Student: The target is ferrous iron transport protein A from the Bacteroidota/Chlorobiota group: MEKRTLDNAKKGRYITILGLPQGMVKVQMIRLGISEGDRIFCLERLPGGTVVIQKNRQEIAMGYELARQILISEDL

The starting nanobody is: QVQLVESGGGLVQAGGSLRLSCAASGRTSSIDIVGWFRQAPGKERESVAAIRLSTGTAHYADSVKGRFTISRDNSKNTVYLQMNSLKPEDTAVYYCAALPRDGDGYIYVKLYWGQGTQVTVSS

Predicted structure:
């Protein structure tokens, strides 16, 4: 298992959330149904570091500044 | 609550230029990032360029750097993609996507997609 941040996730792969940043962002992600331990799909990447994830058919995008704070592991 | 309409596509010879437009309507004040994507027949959709509307900061895929320029006109709620030095490999349907900001963070809960505009580059 290789530790990385979400801004480095590869399009078309599943990842597991290992850590969320503290504060309001964490609360909002939990309200959207995303918590530590969740397996999610990396749907798209934009130039500049924005990452689009998908869970339960919901698309959620996170900009680079947030994505680089989210710890993930890639499925092997 | 946001609608996007792409325009400006067409047939062009290799080495030529096109300018694509992505016009937004609806609740456009919340849009923070606009991106351009493309999908060629039989290929996966790929990202091309993105711009943050508040700062004008732009980023590009390696395959288009130096040839494509993304820009904005906030007064018209429109984002442009100037495509120069076009190659047959640039042939694709081009889509814009808008990422509205949700709250104070960098979380964008719903992506809005346009319907696409065809760009065909002949050799």
């Amino acid at each position: 298992m290789e530790k990385r941040t979400l801004d480095n996730a590869k399009k078309g792969r599943y990842i597991t959330i290992l850590g969320l940043p503290q504060g309001m962002v964490k609360v909002q992600m939990i309200r959207l149904g995303i918590s530590e331990g969740d397996r999610i799909f990396c749907l798209e990447r934009l130039p500049g570091g924005t990452v689009v994830i998908q869970k339960n058919r919901q698309e959620i995008a996170m900009g680079y500044e947030l994505a680089r704070q989210i710890l993930i592991s890639e499925d092997l | 609550q946001v609608q996007l309409v792409e325009s400006g596509g067409g047939l062009v010879q290799a080495g030529g230029s096109l300018r694509l437009s992505c016009a937004a309507s609806g609740r456009t004040s919340s849009i923070d990032i606009v991106g351009w994507f493309r999908q060629a027949p039989g290929k996966e959709r790929e990202s091309v360029a993105a711009i943050r509307l508040s700062t004008g900061t732009a980023h590009y895929a390696d395959s288009v750097k130096g040839r494509f320029t993304i820009s904005r006109d906030n007064s018209k709620n429109t984002v442009y993609l100037q495509m120069n030095s076009l190659k047959p490999e640039d042939t694709a349907v081009y889509y814009c996507a808008a990422l509205p900001r949700d709250g104070d963070g960098y979380i964008y809960v719903k992506l809005y997609w346009g319907q696409g505009t065809q760009v065909t580059v002949s050799s």

Where do they meet?

Tutor: All structures and outcomes here are computed, not measured. Numbering is sequential along each chain, with no antibody scheme.

The binder's CDR3 runs along a target strand, with backbone hydrogen bonds from Tyr106 to target Gly63 and from Tyr108 to target Ala61. Between them, Ile107 rests against the target's helical Gln28, Met29 and Leu66. The framework and CDR2 cover target Glu44 through Gly48.

Student: What does Tyr106Asp do in CDR3?

Tutor: It is predicted to strengthen binding greatly and becomes the incumbent. The ring's contacts with target Glu65 and Leu66 go, but the backbone bond to Gly63 stays, and binder Asp102 gains one to target Gln28. A smaller or acidic side chain may suit this spot.

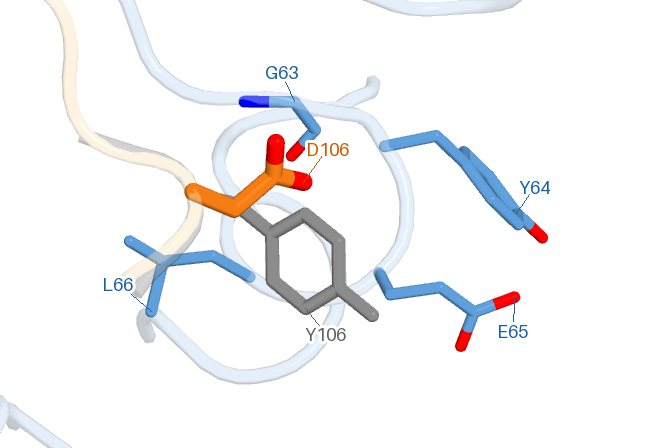
Tyr106Asp, with the old side chain gray, the new one orange, and target Gly63 through Leu66 blue. Here and below, any dashes link polar atoms that lie close in one sampled model; the description keeps to bonds found in a majority of the models.

Student: And Gly103Ser + Asp104Ser + Asp106Gln + Ile107Gln, all in CDR3?

Tutor: Predicted binding weakens sharply, and no reliable pose emerges. Polar glutamine may be a poor substitute for Ile107 against target Met29 and Leu66, but the edits cannot be separated.

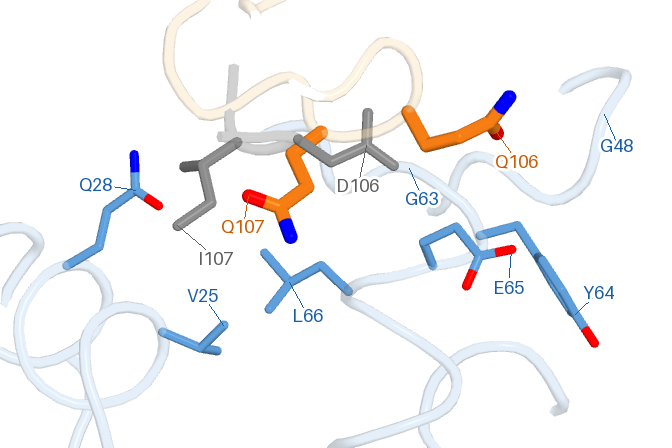
Ile107Gln + Asp106Gln, near target Gln28, Gly63 and Leu66.

Student: What about Leu99Val in CDR3?

Tutor: This is predicted to weaken binding greatly. Leucine reaches target Ala61, whereas the shorter valine only grazes it. Binder Tyr108 and Val109 gain contacts, but Ile107 loses target Met29, suggesting that leucine's reach helps seat the loop.

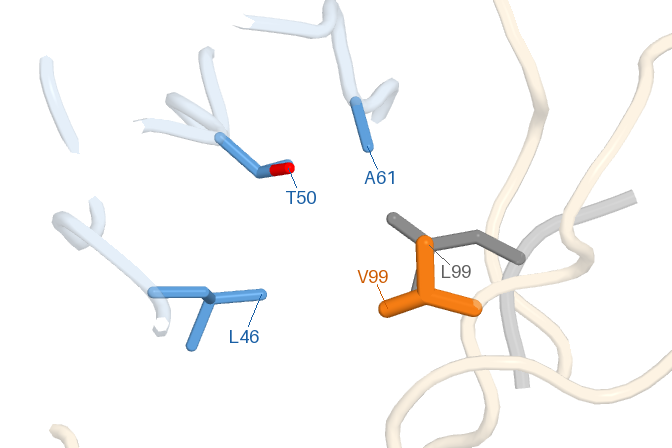
Leu99Val, near target Leu46, Thr50 and Ala61.

Student: How does Asp106Gly fare?

Tutor: Modelled binding is much weaker. Glycine keeps the backbone bond to target Gly63 but loses the packing there, and binder Asp102 loses its bond to target Gln28. Simply shedding tyrosine's bulk therefore seems insufficient to explain aspartate's advantage.

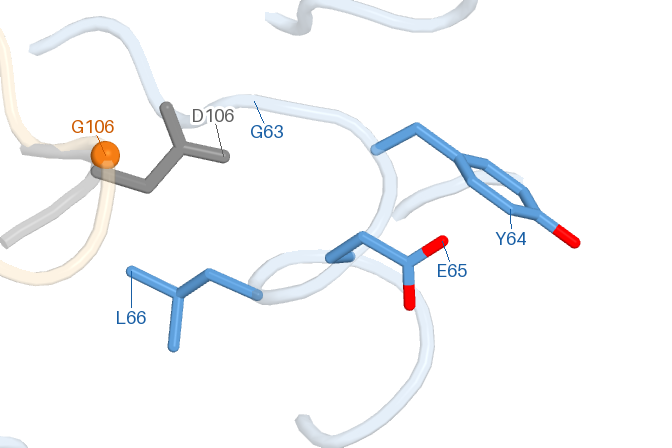
Asp106Gly, beside target Gly63 through Leu66.

Student: And Ile33Val + Ala50Lys + Asp102Glu + Ile107Val, across all three CDRs?

Tutor: The variant is predicted to weaken binding greatly. Binder Lys50 adds hydrogen bonds to target Pro47 and Thr50, Glu102 and Val107 keep their predecessors' partners, and Val33 loses only faint contacts. These changes do not explain the drop, though confining a charged lysine beside target Leu46 could be costly.

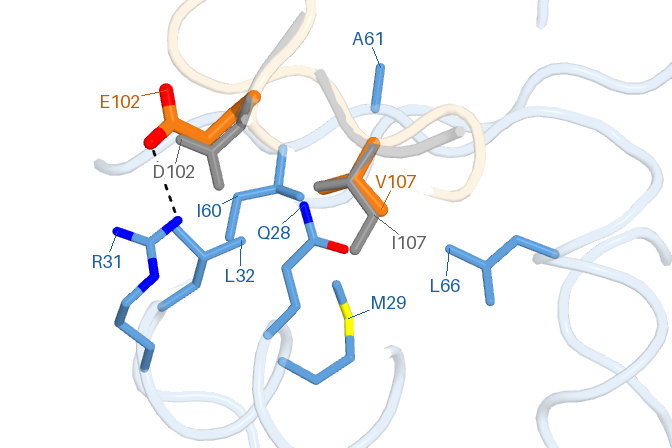
Ile107Val + Asp102Glu, near target Gln28, Met29 and Leu66.

Student: What does Asp102Tyr do in CDR3?

Tutor: It is predicted to strengthen binding and joins Tyr106Asp in the incumbent. A backbone hydrogen bond to target Gln28 gives way to packing against Gln28 and Leu32. The ring plausibly covers this partly hydrophobic helix face better than a carboxylate can.

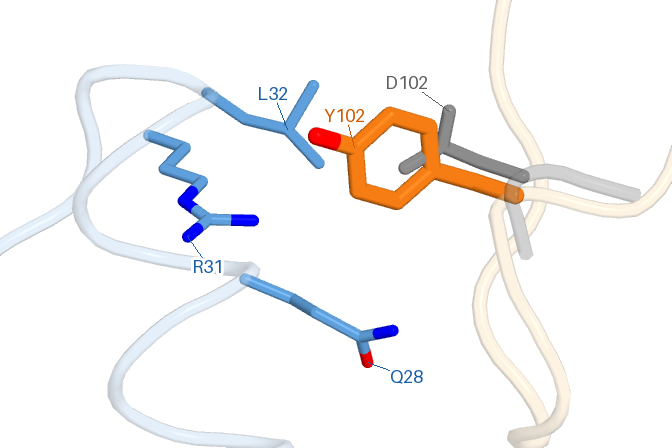
Asp102Tyr, beside target Gln28, Arg31 and Leu32.

Student: How about Tyr102Arg + Ile107Leu + Tyr108Gly + Leu111Thr in that loop?

Tutor: Binding is expected to weaken severely, and the pose is too uncertain to read. All four original side chains lie against the target, so lost hydrophobic packing and a floppier backbone at binder position 108 are possible causes.

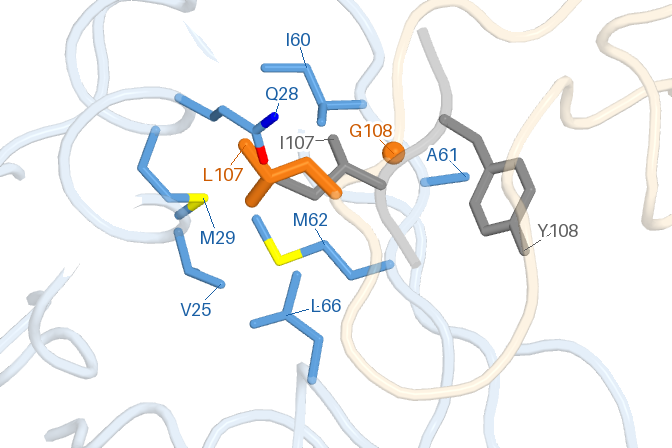
Ile107Leu + Tyr108Gly, near target Met29, Ala61 and Leu66.

Student: And His59Phe + Leu99Thr + Gly103Leu + Val109Glu, in CDR2 and CDR3?

Tutor: Together they are predicted to weaken binding. Binder Phe59 keeps histidine's partners, and Leu103 reaches target Gln28 and Leu32 while Tyr102 loses Gln28. Binder Thr99 only brushes target Ala61, and Glu109 trades packing against target Leu32 and Ile60 for a backbone bond to Ala61. Shortening residue 99 may hurt again, though it is not isolated here.

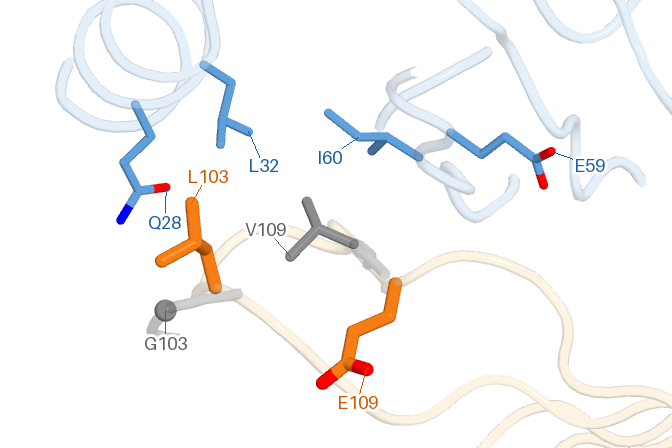
Val109Glu + Gly103Leu, near target Gln28, Leu32 and Ile60.

Student: What about Leu111Val, late in CDR3?

Tutor: Predicted binding is essentially unchanged, so the incumbent stays. Valine keeps target Glu59 but no longer reaches Val52, a contact that appears dispensable.

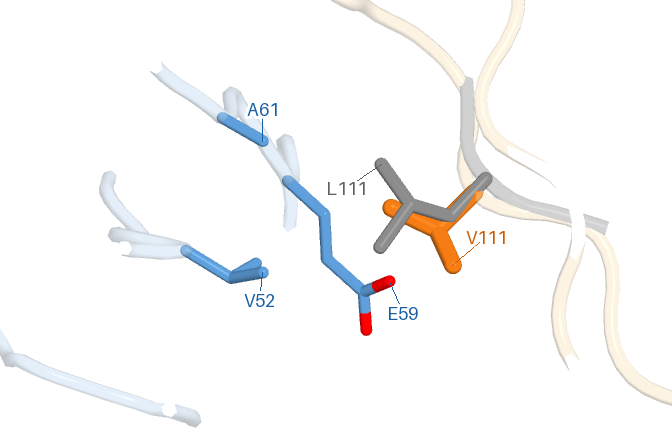
Leu111Val, beside target Val52, Glu59 and Ala61.

Student: How does Ile33Leu + His59Tyr + Asp106Gln + Val109Leu fare, across the CDRs?

Tutor: It is predicted to weaken binding greatly. Binder Leu33 settles against target Leu46 and Thr50, Gln106 adds hydrogen bonds to the target backbone at Tyr64 and Glu65, and the other two keep their partners. However, binder Leu99 loses target Ala61 and position 106 loses its charge, either of which might outweigh the gains.

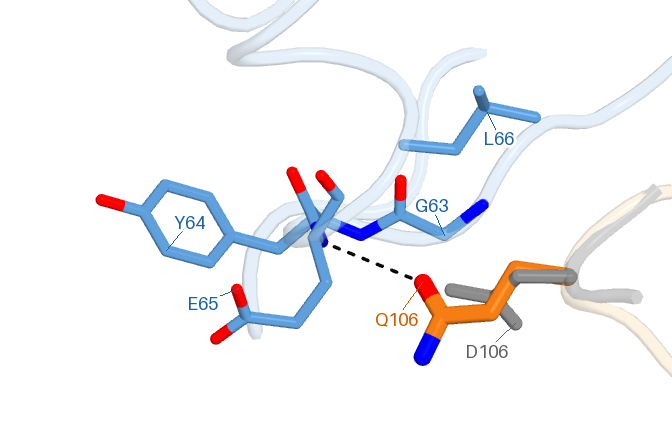
Asp106Gln, beside target Gly63 through Leu66.

Student: And Arg101Lys in CDR3?

Tutor: Computed binding stays about level, and the edit is not kept. Neither basic side chain touches the target consistently, and binder Ile107 loses target Gln28 at no evident cost.

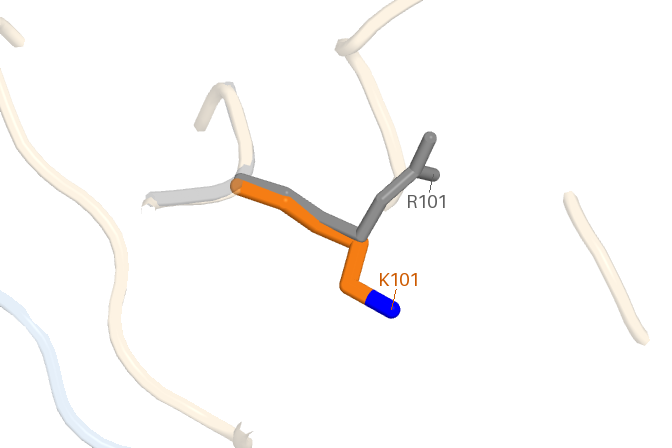
Arg101Lys, with no target residue close enough to draw.

Student: What of His59Asp + Leu99Glu + Ile107Tyr + Tyr108Ser, in CDR2 and CDR3?

Tutor: The prediction is far weaker binding, with no dependable pose. Acids replace residues that face the target's uncharged Pro47, Gly48 and Ala61, while binder position 107 grows and 108 loses its ring. Any of these could spoil the fit.

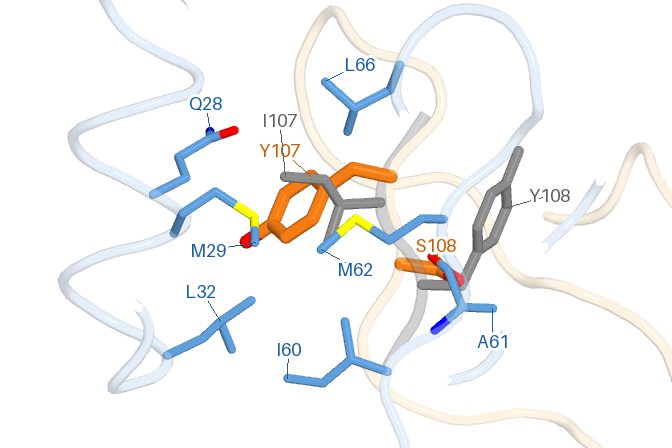
Ile107Tyr + Tyr108Ser, near target Met29, Ala61 and Leu66.

Student: And Thr55Ser + Pro100Ala + Val109Gly + Leu111Val, in the same two loops?

Tutor: This variant is predicted to strengthen binding, and all four edits enter the incumbent. Binder positions 55 and 100 make no lasting contact before or after, Gly109 largely gives up target Leu32 and Ile60, and Val111 loses target Val52. Binder Asp106 drops an extra hydrogen bond to target Gly63, while framework Trp113 gains one to target Glu59. Removing proline and adding glycine may let the loop settle differently, but no single edit can take the credit.

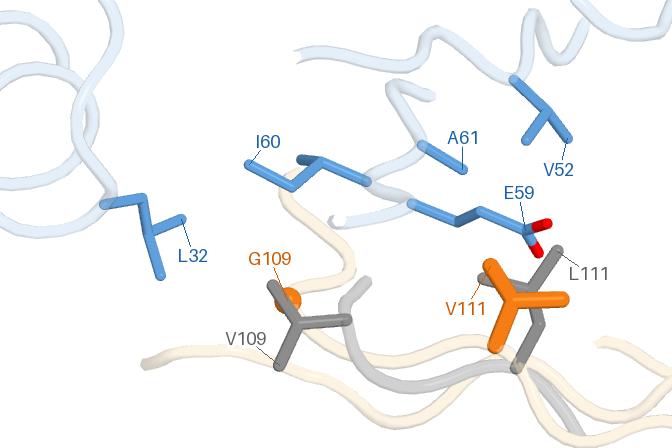
Val109Gly + Leu111Val, near target Leu32, Val52, Glu59 and Ile60.

Student: What does Asp106Glu do?

Tutor: It leaves predicted binding much the same, so aspartate stays. Glutamate keeps the contacts with target Gly63 and also reaches Leu66. Given the tyrosine, glycine and glutamine variants, negative charge seems favored here, although no salt bridge accounts for it.

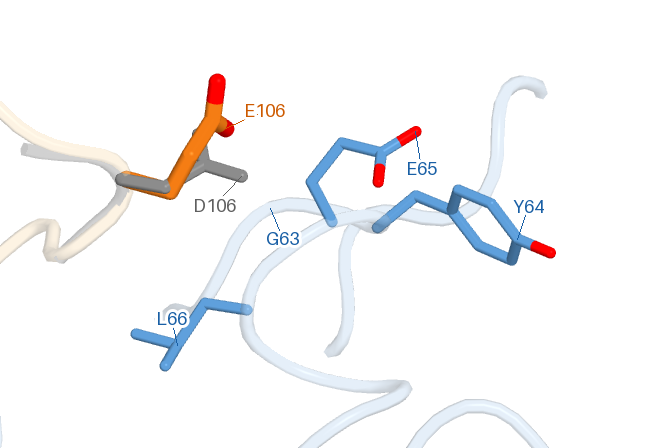
Asp106Glu, beside target Gly63 through Leu66.

Student: How about Tyr108Asp in CDR3?

Tutor: That is predicted to weaken binding greatly. Both the packing and the backbone bond with target Ala61 vanish, and binder Asp106 lets go of target Gly63. The tyrosine side chain probably helps hold the backbone in position to pair with the target.

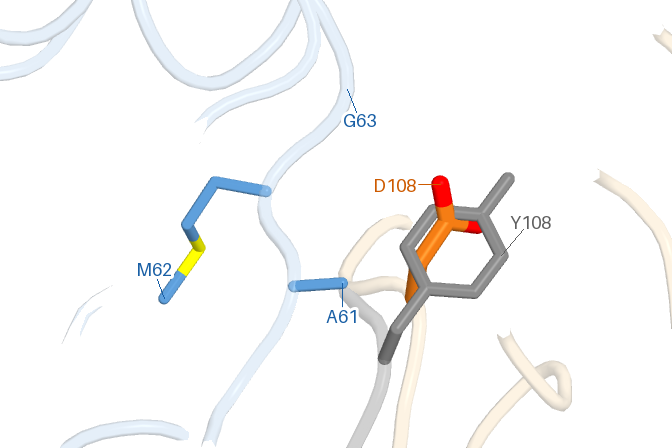
Tyr108Asp, beside target Ala61, Met62 and Gly63.

Student: And His59Tyr in CDR2?

Tutor: Modelled binding hardly moves, and histidine stays. Either ring rests against target Pro47 and Gly48, so a flat side chain may be enough.

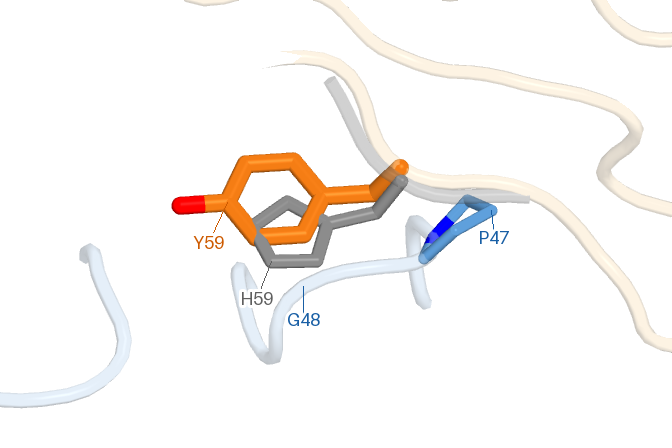
His59Tyr, beside target Pro47 and Gly48.

Student: Which design comes out best overall?

Tutor: The incumbent carrying Thr55Ser + Pro100Ala + Asp102Tyr + Tyr106Asp + Val109Gly + Leu111Val, which has a confidently modelled interface and is predicted to bind far more strongly than the start. Its sequence is: QVQLVESGGGLVQAGGSLRLSCAASGRTSSIDIVGWFRQAPGKERESVAAIRLSSGTAHYADSVKGRFTISRDNSKNTVYLQMNSLKPEDTAVYYCAALARYGDGDIYGKVYWGQGTQVTVSS

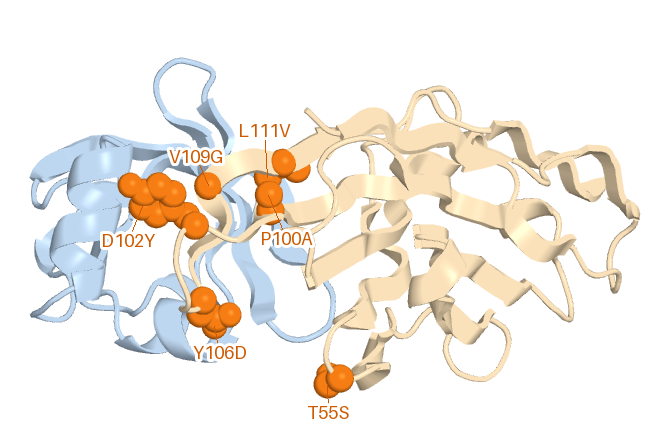
The whole final complex, with the target pale blue, the binder pale orange, and side chains that differ from the start as orange spheres.

Student: So what does this target want from a binder?

Tutor: The predictions favor a CDR3 whose backbone pairs with target Ala61 and Gly63, supported by tyrosine at binder position 108, an acid at 106 and leucine at 99. Against the target's helices they favor tyrosine at binder position 102 and probably the hydrophobic Ile107, though no variant changes that residue alone.

Outside CDR3, binder Phe37 and Ala50 cover target Leu46, binder Arg45 forms a salt bridge with target Glu44, binder Ser47 bonds to the target backbone, and Trp113 bonds to target Glu59. Binder position 59 accepts histidine or tyrosine, 101 arginine or lysine, and 111 leucine or valine.

The predictions argue against shortening binder Leu99, placing glycine or tyrosine at 106, or replacing Tyr108 with aspartate. Extra contacts alone are a poor guide, since several variants gain them and are still predicted to bind more weakly.